# Designing a minibinder for a SET domain methyltransferase

The target is a SET domain-containing protein-lysine N-methyltransferase.

Target sequence: MNKDIIVKKSKINKKGVFAARDFNKGEVVLKWNPKILEKSEVQKLKDSQKHYLYENGKDKYFLMQSPEKFVNHSCEANTQVKNSCDVAVRDIKKGEEITSDYGKGGSISFVCQCGSKNCRGVIK

Starting binder: QNYDRALVREAARRVGMSERRLLRAMRELSRDAPIVRIELPSDDDPDGPPVLIDADGRRYEVYPNNRR

Predicted structure:
């Protein structure tokens, strides 16, 4: 169990990941521990599981696990993806929701309700 | 179109989005191709997002779970 974060109800979406302590800009907030899948295994997934599938465009397929699978999108995200980690792009205070910008490197289009001031509304 | 206002309302309710917000998103998406269908999560996967489908068959999850 990672004691630096907590999974709980989110205003952005059902569950979210929240800072359990302060993080400085540049700090690793969360290191992913996904299940690595081959393409044939991806074809066997249920649609509900495919929500948590991360593709980086190099034929690598990560099935995200708790807690990383609960990191919600924000158009004004406070982390960026680096080396299979969520890394703080600014100081993050205890109690803030940890967020990522799915539109950067993401392969999906979706309707967003992240609540940020500059929310894009729709991610194409 | 094979959806109505009640289906839009239910989709919005499931994700805590106002109906007005969802209709606005549908209008924006419809600039490329009209949204013609809404799929709600099945009883087997109630936590899945509603999905908007346009006339070209593109799928847009409404307020998805993390898809990192």
């Amino acid at each position: 169990m990672n004691k630096d974060i907590i999974v709980k109800k989110s205003k952005i979406n059902k569950k979210g990941v929240f800072a359990a302590r302060d993080f400085n800009k540049g700090e690793v907030v969360l290191k992913w521990n996904p299940k690595i899948l081959e393409k044939s295994e991806v074809q066997k997934l249920k649609d509900s599981q495919k929500h948590y599938l991360y593709e980086n465009g190099k034929d690598k397929y990560f099935l995200m696990q708790s807690p990383e699978k609960f990191v919600n999108h924000s158009c004004e995200a406070n982390t960026q993806v680096k080396n299979s980690c969520d890394v703080a792009v600014r100081d993050i205070k205890k109690g803030e929701e940890i967020t990522s910008d799915y539109g950067k490197g993401g392969s999906i289009s979706f309707v967003c309700q992240c609540g940020s001031k500059n929310c894009r509304g729709v991610i194409k | 179109q094979n959806y109505d206002r009640a289906l839009v309302r239910e989709a919005a309710r499931r994700v805590g989005m106002s109906e007005r917000r969802l209709l606005r998103a549908m209008r924006e998406l419809s600039r490329d191709a009209p949204i013609v269908r809404i799929e709600l999560p099945s009883d087997d996967d109630p936590d899945g997002p509603p999905v908007l489908i346009d006339a070209d068959g593109r799928r847009y999850e409404v307020y998805p779970n993390n898809r990192r």

All structures and binding outcomes here are computed predictions, not experimental measurements.

## The binder's loops and second helix

The first mutant puts leucine in place of the binder's Val15 and glycine in place of Tyr63. Val15, in the first helix, only grazes target Gln113, while loop residue Tyr63 lies against target Ile12, Asn13 and Gln113 and pairs backbones with target Val111. Predicted affinity is lower than for the starting binder, which remains the parent sequence. No reliable binding pose emerges. Losing the aromatic ring is a likely cause, though neither mutation is tested alone.

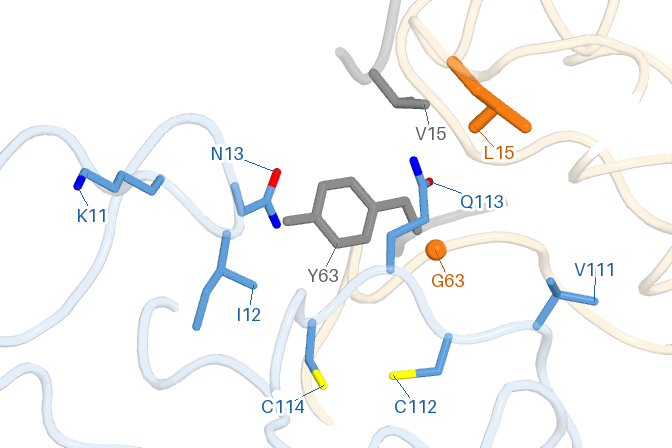
Glycine for Tyr63 and leucine for Val15 near target Ile12, Asn13 and Gln113, with old side chains gray, new ones orange and target residues blue. In every panel, a dashed line is a polar contact in that particular model; the text goes by what most predictions agree on, which may be fewer bonds.

Threonine goes in place of Gly16, a loop residue that brushes target Gln113. The prediction is about level with the parent sequence, which stays. The mutant's placement is uncertain, so contacts offer no explanation.

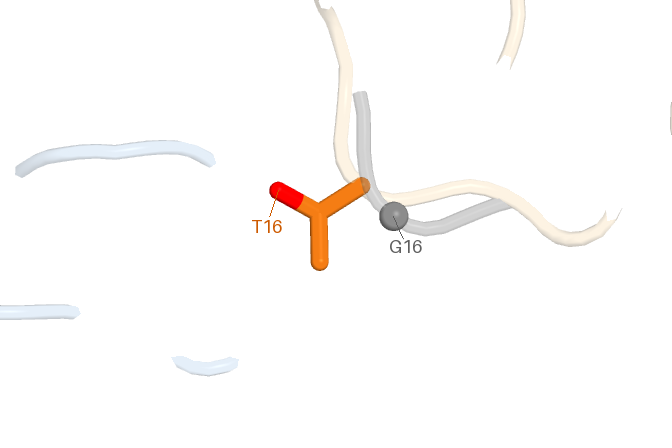
Threonine for Gly16, with no target residue near enough to draw.

Next come asparagine in place of Glu28 and tryptophan in place of Asn66. Glu28, in the second helix, rests on target Val122. Asn66, in the C-terminal tail, touches target Phe70, and its backbone hydrogen-bonds to target Tyr102. Predicted affinity hardly changes, and neither mutation is kept. Asn28 only skims target Lys124, while Trp66 meets target His51 and Tyr52, hydrogen-bonding to the latter. Gains and losses may cancel.

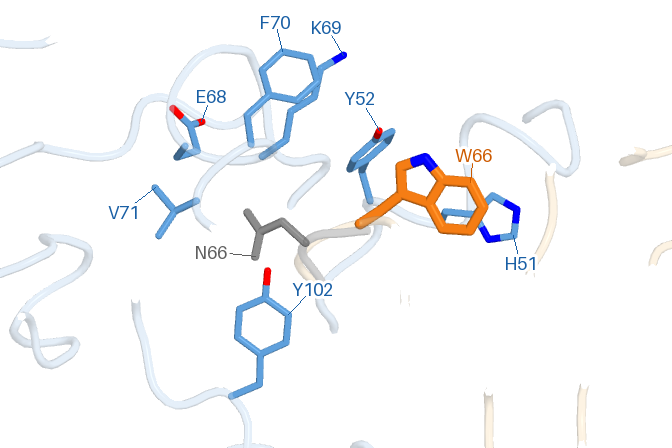
Tryptophan for Asn66 near target His51, Tyr52, Phe70 and Tyr102.

Another mutant has asparagine in place of Asp45, a loop residue touching target Ser48, and phenylalanine in place of Pro64, which sits against target Ile108 and Phe110. It scores about the same as the parent sequence and is set aside. Without a dependable pose, the reason is unclear.

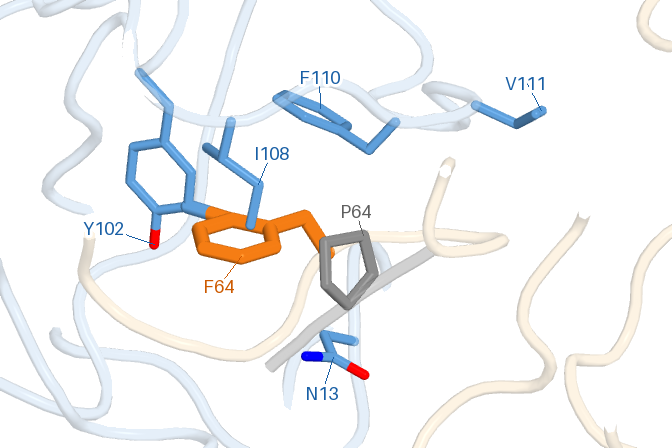
Phenylalanine for Pro64 near target Asn13, Ile108 and Phe110.

Isoleucine in place of Leu29, which contacts target Val122 from the second helix, is paired with arginine in place of Asn66, the neighbor of target Phe70 and Tyr102. This mutant is predicted to bind more tightly and becomes the parent sequence. Ile29 keeps the hydrophobic contact, and Arg66 lies against target His51 and Tyr52. The binder's Tyr60 gains contact with target Val122, while its Arg68 loses a salt bridge to target Asp86. Better packing around target Val122 may help, but the two mutations' effects cannot be separated.

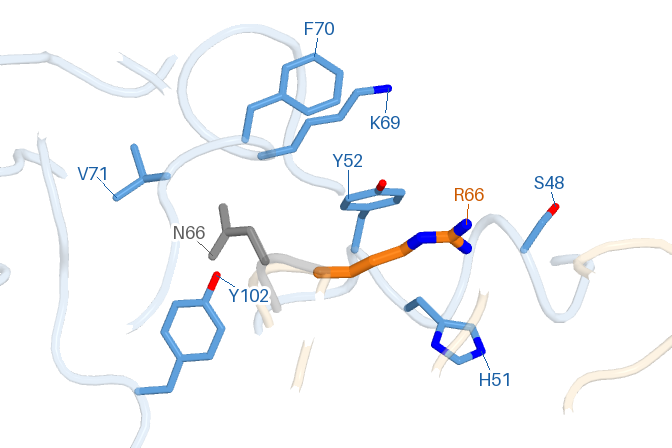
Arginine for Asn66 near target His51, Tyr52, Phe70 and Tyr102.

Valine goes in place of Pro50, a loop residue with no lasting target contact. The modelled interaction gets much weaker, and proline stays. No convincing pose is found. Proline's rigid ring may shape the loop that brings the binder's Asp45, Asp47 and Pro49 to the target.

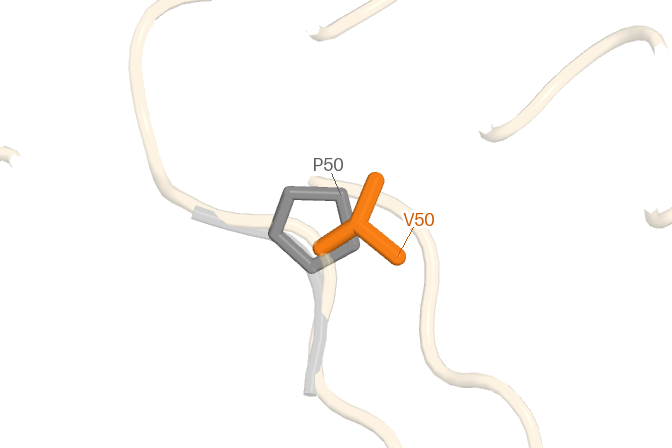
Valine for Pro50, with no target residue within drawing range.

## The binder's C-terminal tail

Leucine is tried in place of Asn65, whose backbone hydrogen-bonds to target Asn13. The mutant comes out ahead in the prediction and is carried forward. Leu65 settles against target Tyr102 and Phe110, aromatic rings that plausibly suit a hydrophobic side chain better than an amide. The binder's Tyr63 also gains contacts with target His73 and Cys114, while its Pro64 loses those with the two rings.

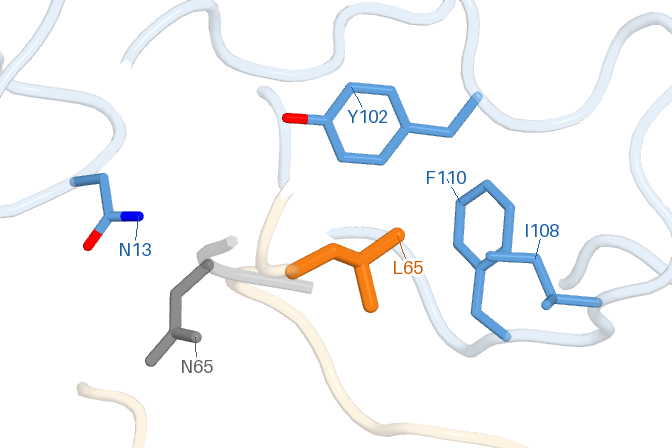
Leucine for Asn65 near target Asn13, Tyr102 and Phe110.

The next mutation is methionine in place of Arg68, which now touches target His51 and Leu53. Predicted affinity is far lower, so arginine is retained. Met68 contacts target Ile108 instead. Arginine's reach or charge may be needed to position the tail, although the contacts alone hardly explain so large a drop.

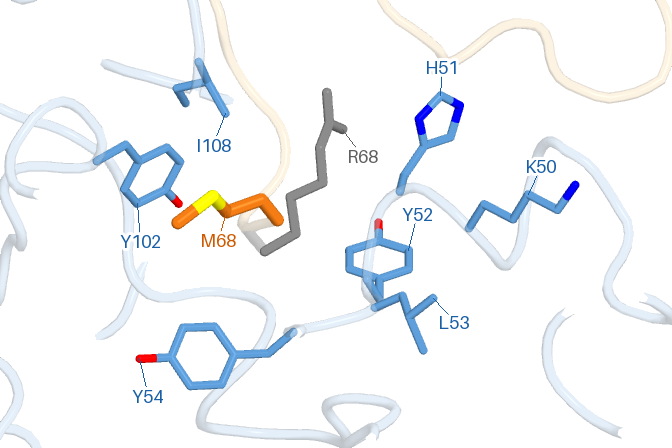
Methionine for Arg68 near target His51, Leu53 and Ile108.

## The target's Val111, Val122 and Lys124

Serine in place of the binder's Met17 is combined with glutamate in place of Ile29. Met17 reaches from a loop to target Val111 and Gln113, and Ile29 rests on target Val122. The mutant scores far below the parent sequence and is dropped. It has no reliable pose, perhaps because both mutations leave polar groups facing hydrophobic valines.

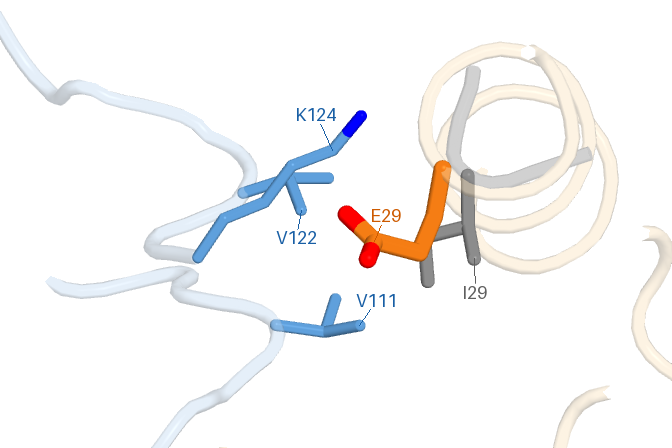
Glutamate for Ile29, overlaid on the parent's pose near target Val111, Val122 and Lys124.

Tyrosine in place of Ile29, beside target Val122, comes with glutamate in place of Asp32, which forms a salt bridge to target Lys124. The pair is predicted to bind much more weakly and is not kept. Its contacts are uncertain. The ring may be too bulky, or the longer acid may fit the salt bridge poorly.

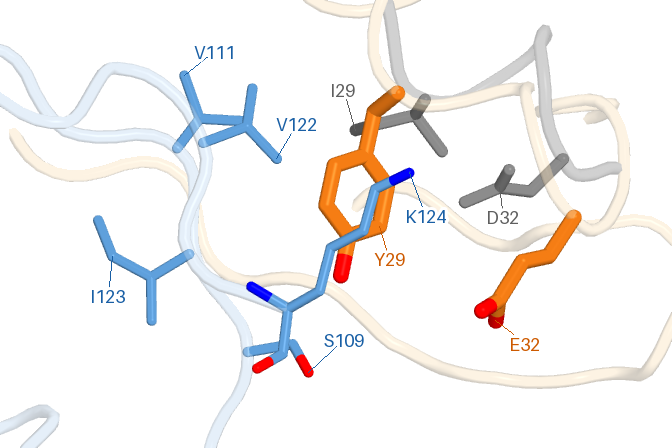
Tyrosine for Ile29 and glutamate for Asp32, overlaid on the parent's pose near target Val122 and Lys124.

The same partners of target Val122 and Lys124 change again, with valine in place of Ile29 and tyrosine in place of Asp32. This mutant comes out far behind in the prediction, leaving the parent sequence unchanged. No clear pose emerges. Tyrosine cannot supply the salt bridge and valine offers less hydrophobic surface, so either could contribute.

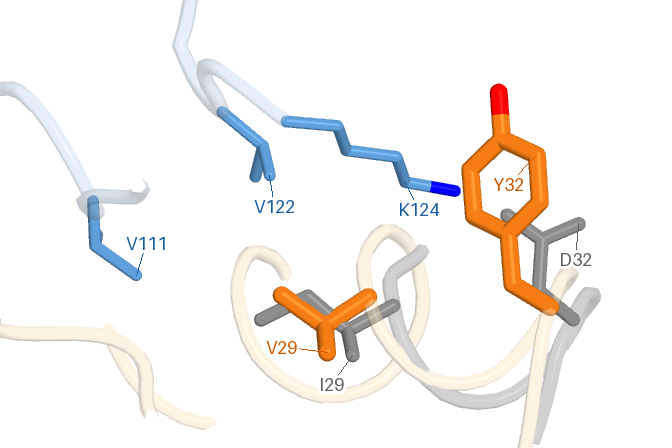
Valine for Ile29 and tyrosine for Asp32, overlaid on the parent's pose near target Val122 and Lys124.

## The tail along the target's Ile12, Tyr52 and Tyr102

Tryptophan goes in place of the binder's Tyr63, and serine in place of Arg66. Tyr63 sits among target Ile12, His73, Cys112, Gln113 and Cys114. Arg66 touches target His51 and Tyr52 and hydrogen-bonds to target Asn13. The modelled interaction gets stronger, and both mutations join the parent sequence.

Trp63 keeps tyrosine's neighbors, adds target Asn13, and hydrogen-bonds to the target backbone at Ile12 rather than His73. Ser66 touches target Tyr52 and hydrogen-bonds to the backbone of target Lys69, while the binder's Leu65 leaves target Tyr102 and Phe110. The larger ring may fill its site better, but serine could share the credit.

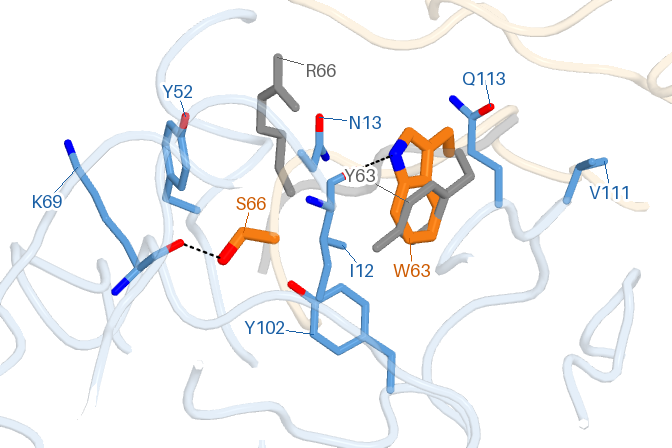
Tryptophan for Tyr63 and serine for Arg66 near target Ile12, Asn13, Tyr52 and Lys69.

Asparagine in place of Ser66, beside target Tyr52 and Lys69, accompanies tyrosine in place of Arg67. That arginine lies among target Trp32, Met64, Val71 and Tyr102, with a salt bridge to target Asp86. Predicted affinity is much lower, and both mutations are discarded. Asn66 lacks serine's hydrogen bond, and Tyr67 shifts to target His51 and Ile108. Losing an enclosed charge pair probably matters, though it is not tested separately.

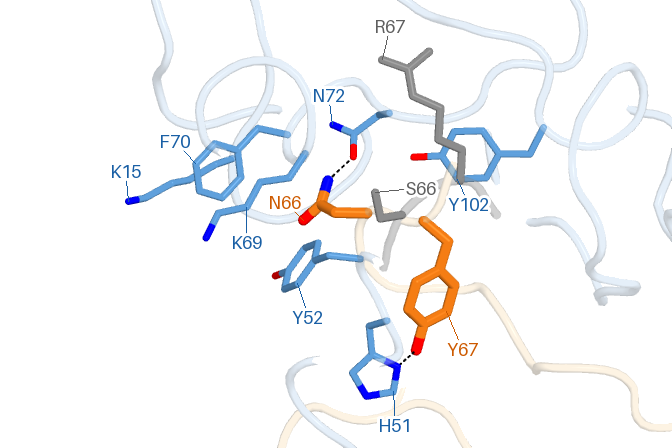
Tyrosine for Arg67 and asparagine for Ser66 near target His51, Tyr52, Lys69 and Tyr102.

## The binder's strands and surrounding contacts

Arginine in place of Leu52 and serine in place of Val62 alter the second and third strands, where both residues only graze target Val111. The mutant scores far below the parent sequence and is not retained. It lacks a dependable pose. The original hydrophobic side chains may support the binder's own fold.

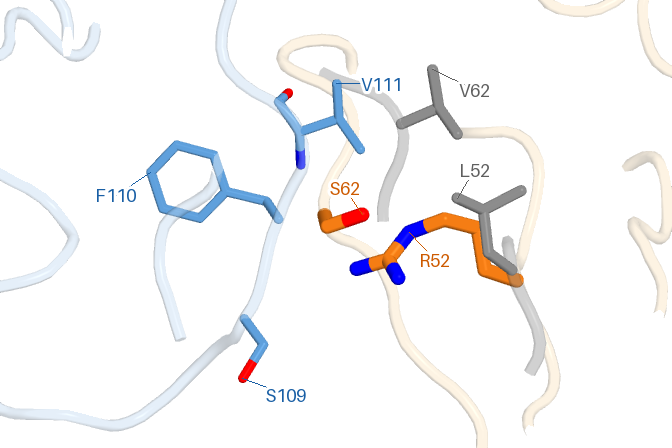
Serine for Val62 and arginine for Leu52, overlaid on the parent's pose near target Ser109, Phe110 and Val111.

Lysines go in place of Ile29, next to target Val122, and Asp45, which touches target Asp47 and Ser48 and hydrogen-bonds to target His51. The modelled interaction gets far weaker, so the parent sequence stands. The pose is uncertain, but Lys29 would bring charge to a hydrophobic contact, and Lys45 could disrupt the hydrogen bond.

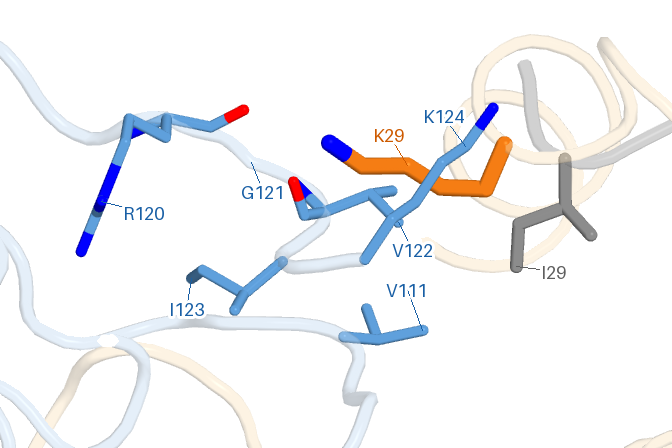
Lysine for Ile29, overlaid on the parent's pose near target Val111, Val122 and Lys124.

Alanine is tried in place of Glu61, whose backbone pairs the third strand with target Ser109 and Val111. The mutant is predicted to bind more weakly, and glutamate stays. The pairing survives, while the binder's Arg68 loses contact with target Leu53 and Ser107. The local contacts do not explain the decline.

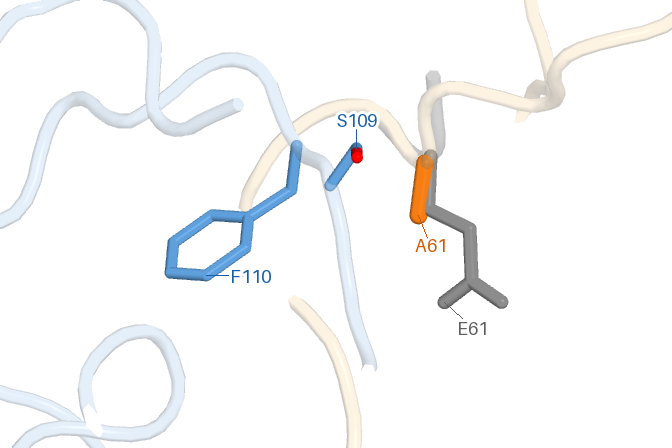
Alanine for Glu61 near target Ser109 and Phe110.

## The whole interface

The best design carries Ile29, Trp63, Leu65 and Ser66. Its predicted affinity is far higher than the starting binder's, and its interface is modelled with confidence.

Final binder: QNYDRALVREAARRVGMSERRLLRAMREISRDAPIVRIELPSDDDPDGPPVLIDADGRRYEVWPLSRR

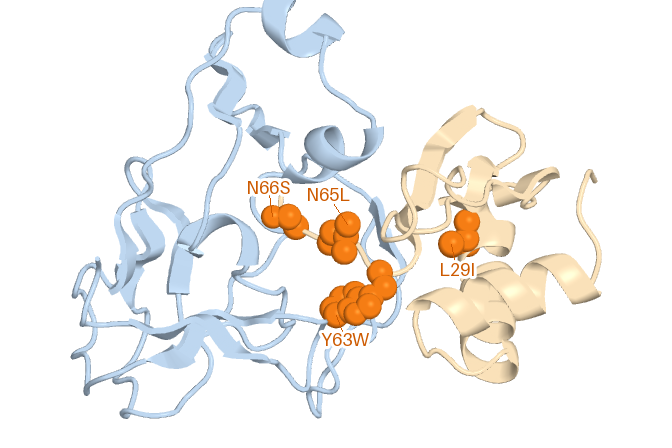
The final complex, with the target pale blue, the binder pale orange and side chains that differ from the start as orange spheres.

The predictions favor a binder that pairs backbones with target Ser109 and Val111 and sets a large aromatic at position 63, among target Ile12, His73 and Gln113. In the tail, they favor hydrophobic leucine at 65, small polar serine at 66 alongside Trp63, and arginines at 67 and 68, the former reaching target Asp86. Elsewhere, the preferred design holds hydrophobic Met17 and Ile29 against target Val111 and Val122, and acidic Asp32 and Asp45 by target Lys124 and His51, though the evidence there comes from double mutants.

The predictions also favor keeping the binder's Pro50, Leu52, Glu61 and Val62, whose side chains make little target contact. They argue against mutants that put charge or a bulky ring at 29, remove the ring at 63, or give up the arginine at 67 or 68.